# An antibody Fv against the helical surface of SdhE

The binder covers a largely helical surface of the FAD assembly factor SdhE from an unclassified Leptolyngbya. This surface combines leucines, valines and a tryptophan with several acidic residues, a lysine and a short connecting loop.

Target sequence: MVTLELELHRWLTTVLRNNPTKVDIDDCLDLLGKLSQSEKQAFWIWLTQHDPNLKQWLTQQGQQRRAA

Starting Fv: VH: QVQLKESGPGLVAPSQSLSITCTVSGFNLAGVHMHWVRQPPGKGLEWLGMIWPSGSTGYNSALKSRLSISKDNSKSQVFLKMNSLQTDDTAMYYCARSLGVNKRFELLRVYWGQGTLVTVSA VL: DIVMTQSHKFMSTSVGDRVSITCKASQDVENYLAWYQQKPGQSPKLLIYSASSRATGVPDRFTGSGSGTDFTFTISSVQAEDLAVYYCQQSYNGPITFGGGTKLELK

The two are predicted to dock like this:
């Protein structure tokens, strides 16, 4: 099925592959933050299997934003 | 810095078509929802339609037969076309951006353009 | 379509007062409800999204509450710069629809 995970992955890669601005990165992080707990879990499980490098990168960006 | 700017014709005769361009900067157009909203002078806001990151569109049901929304991500432009204009289509026309990831319209991180006035007069 | 009703077109207030503006949806919109502020000659500004979440940079005096069909926007202590028209908006289903607006005026 066309799933939330697939749509979100397409969105993230479309934005992040085109020289993202700080606004783009903040948009991505805020969007992920609006997901329900169950949606986050499903997405992170899916992402670990299909694009672990993107998962790692997003984790780092979230940590950096919280530290700032 | 997020910027959105509408550019339209100003004055249009009845029965003609309206074309407005929204030019954006400071973010990647490909990743956001883009909306068109109008406001007749002294009146309230009316949502016209939107375009998703995928290029899919949705429209105000009362106006759907007259509306077309498209975009060109490489130019950072969103387009509104409205056919068969009448005088009651006179309004300020705005573009706006938002985010969302599900079938519901989640209005997160919303920014509006300044608007462009379109007057429909004989 | 989902009709959004703001029962008061105008509300008079004084600086320092607490003001509440209501919005009713014609069907359940869960928490997909936003509040916008619009000052004369300006485009609308998002204040509240998801019924109760303040947008970035929005002062604490602005709050939103409610879910389902009945929503309230509150200014805890009105400032002169808060004089504007306030709109609710549902984003539960397309077409997206706005309330008719409530203009906040000084006495």
């Amino acid at each position: 099925m066309v799933t939330l995970e697939l749509e979100l992955h397409r969105w993230l890669t479309t934005v992040l592959r085109n020289n993202p601005t700080k606004v783009d990165i903040d948009d991505c992080l805020d969007l992920l933050g609006k997901l329900s707990q169950s949606e986050k879990q499903a997405f992170w499980i899916w992402l670990t299997q299909h694009d672990p490098n993107l998962k790692q990168w997003l984790t780092q960006q979230g940590q950096q934003r919280r530290a700032a | 810095q997020v910027q959105l700017k509408e550019s339209g014709p100003g004055l249009v005769a009845p029965s003609q078509s309206l074309s407005i361009t929204c030019t954006v900067s400071g973010f990647n157009l490909a990743g956001v929802h883009m909306h068109w909203v109008r406001q007749p002078p002294g009146k309230g806001l009316e949502w016209l339609g939107m375009i998703w990151p995928s290029g899919s569109t949705g429209y105000n049901s009362a106006l759907k037969s007259r509306l077309s929304i498209s975009k060109d991500n490489s130019k950072s432009q969103v387009f509104l076309k409205m056919n068969s204009l009448q005088t009651d289509d006179t309004a300020m026309y705005y573009c706006a951006r938002s985010l969302g990831v599900n079938k519901r319209f989640e209005l997160l991180r919303v920014y509006w353009g300044q608007g462009t006035l379109v007057t429909v007069s004989a | 379509d989902i009709v959004m009703t703001q029962s008061h077109k105008f509300m008079s207030t004084s600086v320092g007062d607490r003001v509440s503006i209501t919005c009713k949806a014609s069907q359940d919109v869960e928490n997909y409800l936003a509040w916008y502020q619009q000052k004369p000659g300006q485009s609308p500004k998002l204040l509240i999204y998801s019924a109760s979440s303040r947008a970035t940079g929005v002062p604490d005096r602005f709050t939103g509450s409610g879910s389902g069909t009945d929503f309230t926007f509150t200014i805890s202590s009105v400032q002169a710069e808060d004089l504007a028209v306030y709109y609710c908006q549902q984003s539960y289903n397309g077409p997206i629809t706005f309330g008719g607006g409530t203009k906040l005026e000084l006495k």

Residues are numbered sequentially along each chain, without an antibody numbering scheme. All structures and binding outcomes here are computed, and none is measured. Each candidate makes one swap in the working design, the best design found up to that point.

## The edge of CDR-H1

Benchmarked against the starting Fv, the heavy-chain A30D candidate ranks far higher for predicted binding. The alanine only grazes target T14, whereas the aspartate forms a salt bridge with target R17. Hydrogen bonds also appear elsewhere: heavy-chain N28 reaches target D24 and the backbone of target N18, and heavy-chain N102 reaches target E7. The gain may therefore reflect both charge pairing and better seating of the loops. A30D is carried forward.

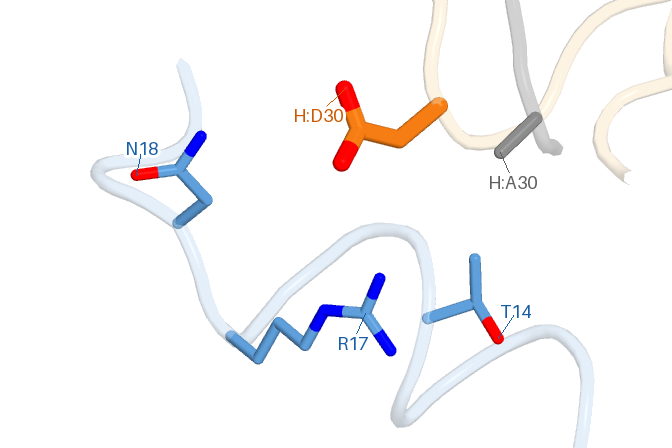
Heavy-chain A30D, with the old side chain in gray, the new one in orange and target T14, R17 and N18 in blue. Throughout, dashed lines are the polar contacts of just the one model drawn; the text counts only contacts that most of the models share.

## The light-chain framework and the base of CDR-H3

With light-chain Y49N, the predicted affinity for the target falls steeply. This framework tyrosine makes only a glancing contact with target K34, yet with asparagine in its place the Fv cannot be positioned reliably. So slight a contact does not explain so large a loss. The tyrosine stays.

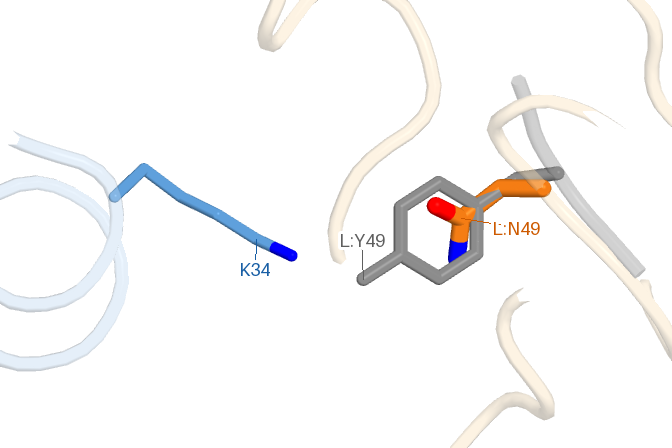
Light-chain Y49N beside target K34.

Relative to the working design, heavy-chain R109G makes the modelled interaction much weaker. The arginine lies against target D26 and D30 and forms salt bridges with target D27 and D30. Glycine offers this acidic patch neither charge nor a side chain, which probably explains why no dependable binding mode emerges.

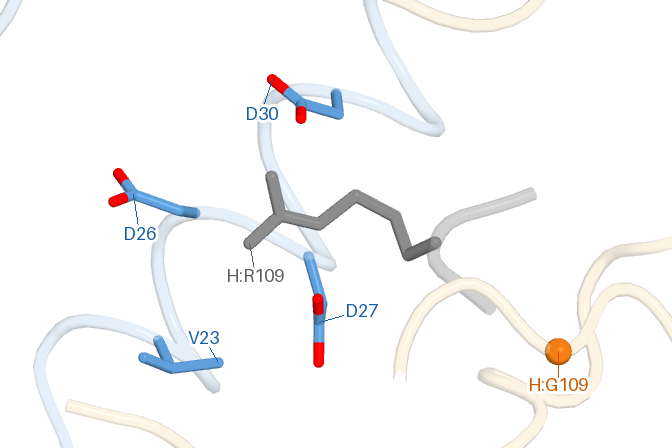
Heavy-chain R109G overlaid on the working design's pose, with target V23, D26, D27 and D30.

From what the model says, heavy-chain R109K likely diminishes binding a great deal. Lysine keeps the positive charge facing target D27 and D30, but the placement of the Fv is again uncertain. Charge alone appears insufficient, perhaps because arginine's longer reach and broad guanidinium group span neighbouring carboxylates better than a single ammonium group can. R109 is retained.

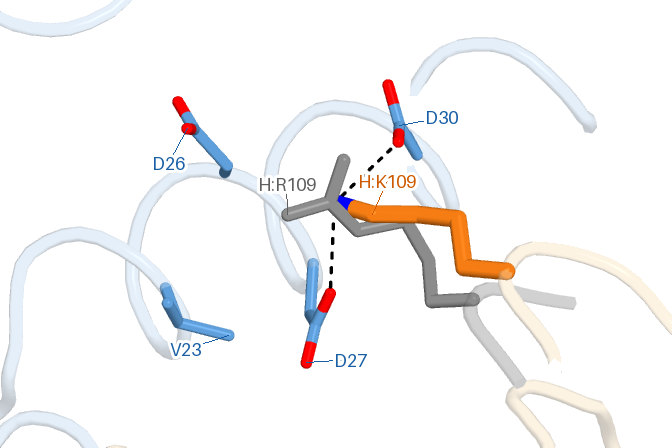
Heavy-chain R109K near target V23, D26, D27 and D30.

The heavy-chain L108E swap seems to hurt predicted binding badly. The leucine rests against target D30, L31 and K34, while the glutamate candidate yields no trustworthy complex. Although glutamate could in principle pair with target K34, it would also bring a negative charge next to an aspartate and a nonpolar leucine, a plausible reason for the loss.

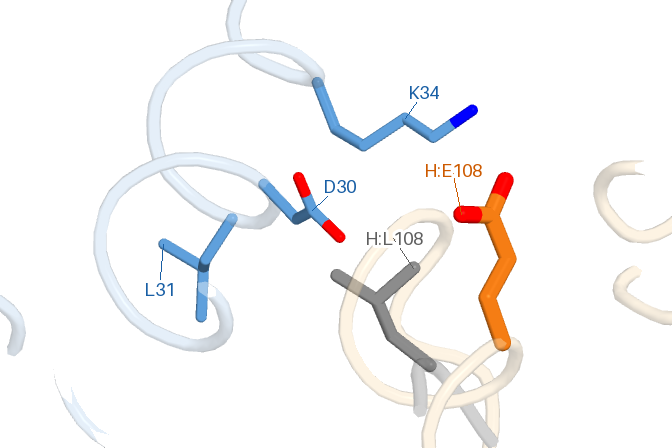
Heavy-chain L108E overlaid on the working design's pose, with target D30, L31 and K34.

## CDR-H1 along the target's helix and loop

In comparison to the working design, the binder carrying heavy-chain G31R shows a large loss of computed affinity. The glycine makes a backbone hydrogen bond to target W11, holding the main chain close to the helix. With arginine, the model finds no convincing arrangement, possibly because this close approach leaves no room for a long, charged side chain.

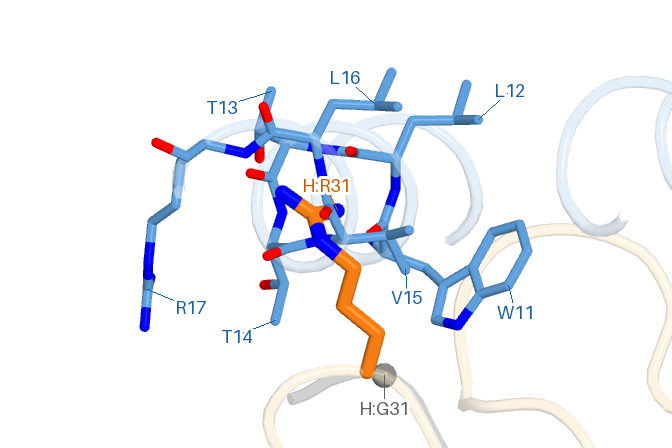
Heavy-chain G31R overlaid on the working design's pose, with target W11 through R17.

Benchmarked against the working design, the heavy-chain N28Y candidate ranks far lower for predicted binding. The asparagine hydrogen-bonds to the backbone of target N18 and N19, and engages target D24 through both its side chain and its backbone. Tyrosine is probably too bulky to reproduce this network, and the candidate has no well-defined position on the target.

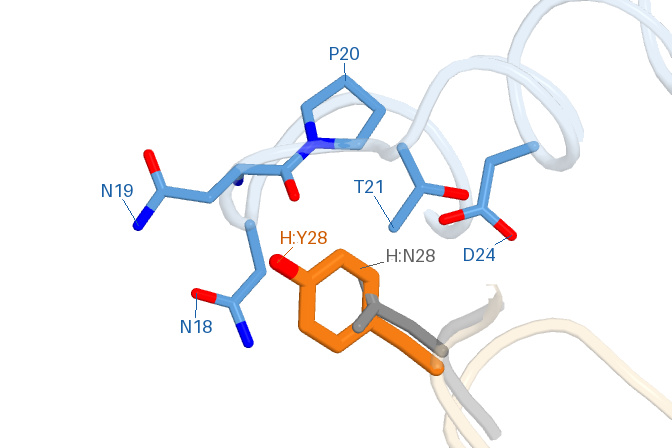
Heavy-chain N28Y overlaid on the working design's pose, with target N18 through T21 and D24.

With heavy-chain N28D, the expected affinity drops sharply. Aspartate is nearly the same size as asparagine, yet no reliable complex results. Its side chain cannot donate hydrogen bonds as the amide does, and its charge would face target D24, so the likely problem is chemical.

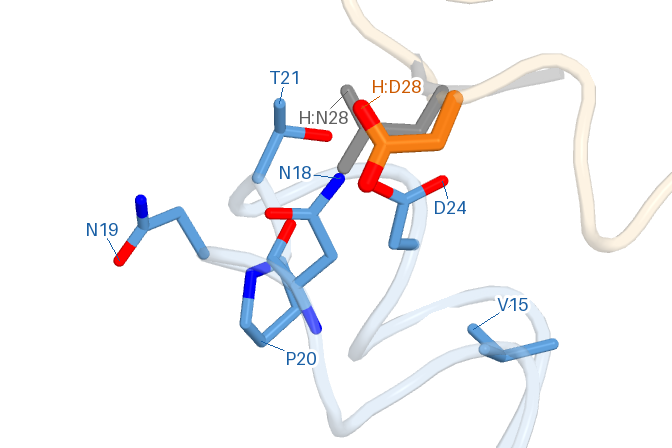
Heavy-chain N28D overlaid on the working design's pose, with target V15, N18 through T21 and D24.

Relative to the working design, heavy-chain N28L makes the predicted interaction far weaker. Leucine branches like asparagine but has no polar side-chain atoms for target N18, N19 or D24, and the binding mode is left unresolved. Taken together, these swaps suggest that the site needs a compact amide able both to donate and to accept hydrogen bonds. N28 stays.

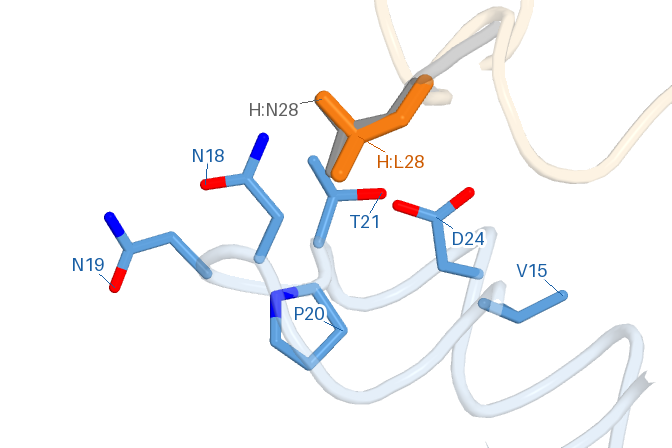
Heavy-chain N28L overlaid on the working design's pose, with target V15, N18 through T21 and D24.

## CDR-H3 on the nonpolar patch

From what the model says, heavy-chain L108I likely enhances binding. Isoleucine keeps the leucine's contacts with target L31 and K34 but gives up target D30, and heavy-chain R109 no longer leans on target D26. These lost contacts do not explain an improvement, though the β-branched side chain may fit the site better while remaining nonpolar, unlike glutamate. L108I joins A30D in the working design.

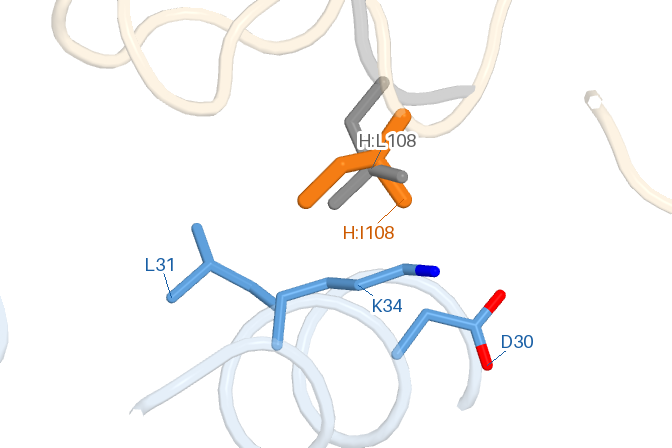
Heavy-chain L108I beside target D30, L31 and K34.

The heavy-chain G100D swap seems to do severe harm to predicted binding. The glycine just brushes target W11, and with aspartate the Fv is no longer placed with any certainty. A carboxylate may be unwelcome beside the indole ring, or the loop may need glycine's backbone freedom; the contacts cannot distinguish these readings.

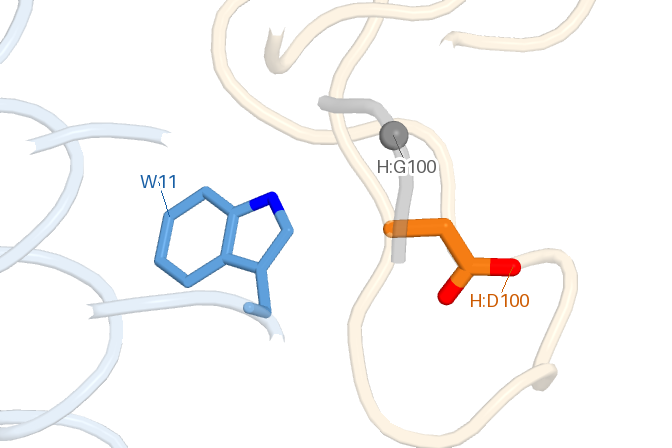
Heavy-chain G100D overlaid on the working design's pose, with target W11.

In comparison to the working design, the binder carrying heavy-chain V101L shows a loss of modelled affinity. Valine sits against target W11 and L31, and leucine keeps both while extending to target E7. Meanwhile, heavy-chain N102 loses its packing against target E7, and heavy-chain R109 gains packing against target D26 and D27. The longer side chain may displace its neighbour, so that added contacts do not amount to a better fit. Valine is kept.

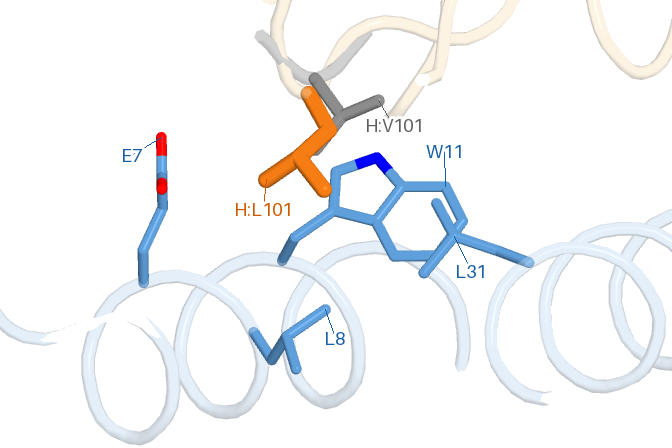
Heavy-chain V101L among target E7, L8, W11 and L31.

## CDR-H2

Benchmarked against the working design, the heavy-chain G58S candidate ranks far lower for computed binding. The glycine has no persistent contact with the target, yet serine leaves the complex poorly defined. The contacts offer no explanation, although an indirect effect on loop conformation is possible.

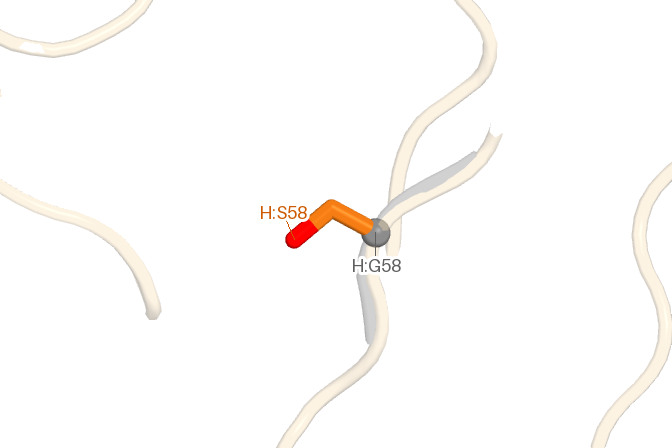
Heavy-chain G58S overlaid on the working design's pose, with no target residue close enough to be drawn.

## CDR-H3 across the acidic and nonpolar patches

With heavy-chain R109K, now made alongside I108, the predicted affinity again falls steeply. This time lysine preserves the salt bridges to target D27 and D30, but the Fv shifts. Heavy-chain N28 loses its hydrogen bonds to the backbone of target N18 and N19, and heavy-chain L99 leaves target W11. New packing of heavy-chain N28 against target V15 and D24, and a backbone hydrogen bond from heavy-chain D30 to target R10, apparently do not compensate. Arginine's geometry may thus help keep the wider interface in register.

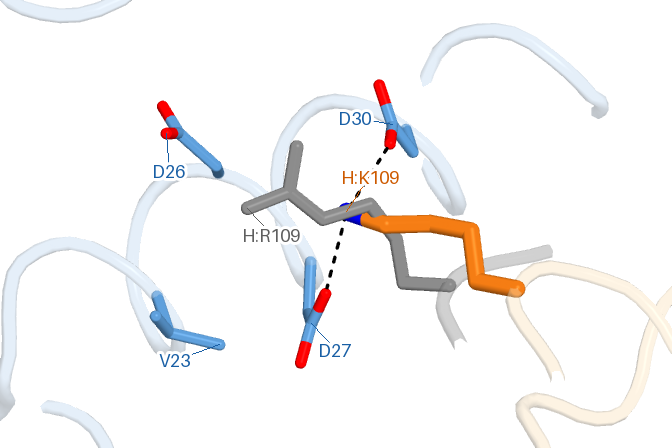
Heavy-chain R109K with target V23, D26, D27 and D30.

Relative to the working design, heavy-chain V101P makes the modelled interaction much weaker. Proline still touches target W11 and picks up target E7, but loses valine's contact with target L31. Leucine keeps that contact and suffers less, which suggests that spanning target W11 and L31 matters, though proline's constrained backbone may also contribute. The swap is not adopted.

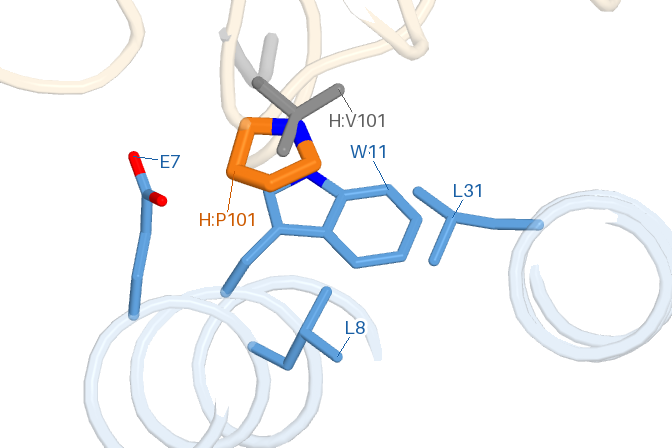
Heavy-chain V101P among target E7, L8, W11 and L31.

## The interface as a whole

The best design carries heavy-chain A30D and L108I. It ranks far above the starting Fv for predicted binding, and its interface is modelled with confidence.

Final Fv: VH: QVQLKESGPGLVAPSQSLSITCTVSGFNLDGVHMHWVRQPPGKGLEWLGMIWPSGSTGYNSALKSRLSISKDNSKSQVFLKMNSLQTDDTAMYYCARSLGVNKRFELIRVYWGQGTLVTVSA VL: DIVMTQSHKFMSTSVGDRVSITCKASQDVENYLAWYQQKPGQSPKLLIYSASSRATGVPDRFTGSGSGTDFTFTISSVQAEDLAVYYCQQSYNGPITFGGGTKLELK

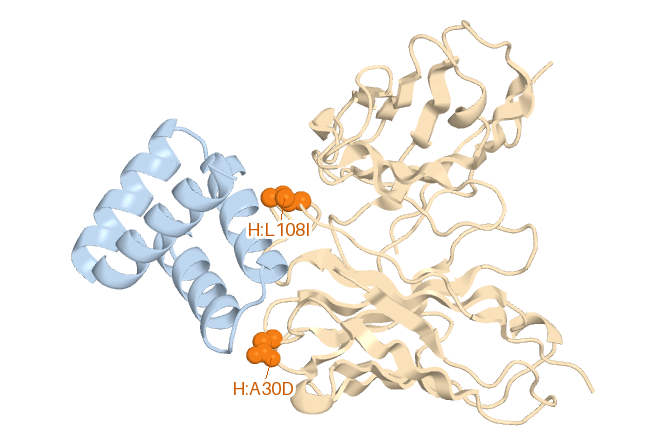
The final complex, with the target in pale blue, the binder in pale orange and the side chains that differ from the start as orange spheres.

In CDR-H1, the predictions favor asparagine at heavy-chain 28 for the target's loop and D24, and glycine at heavy-chain 31 beside target W11. They also favor aspartate over alanine at heavy-chain 30, although its salt bridge to target R17 is not among the final contacts.

In CDR-H3, they favor arginine at heavy-chain 109 against target D27 and D30. The nonpolar patch is best served by β-branched side chains, with heavy-chain V101 on target W11 and L31 and heavy-chain I108 on target L31 and K34. Light-chain Y49, which hydrogen-bonds to target K34 in the final complex, is also worth keeping. Other contacts remain untested, including the salt bridges from heavy-chain R97 and R104 to target D27 and E39, respectively, and the packing of heavy-chain F105 against target L4, L31 and L35.

The predictions disfavor acidic side chains beside the nonpolar patch, proline at heavy-chain 101, and the replacements tried for the glycines at heavy-chain 31, 58 and 100. They also warn against treating similar residues as interchangeable, since heavy-chain R109K, N28D and V101L are all expected to weaken binding.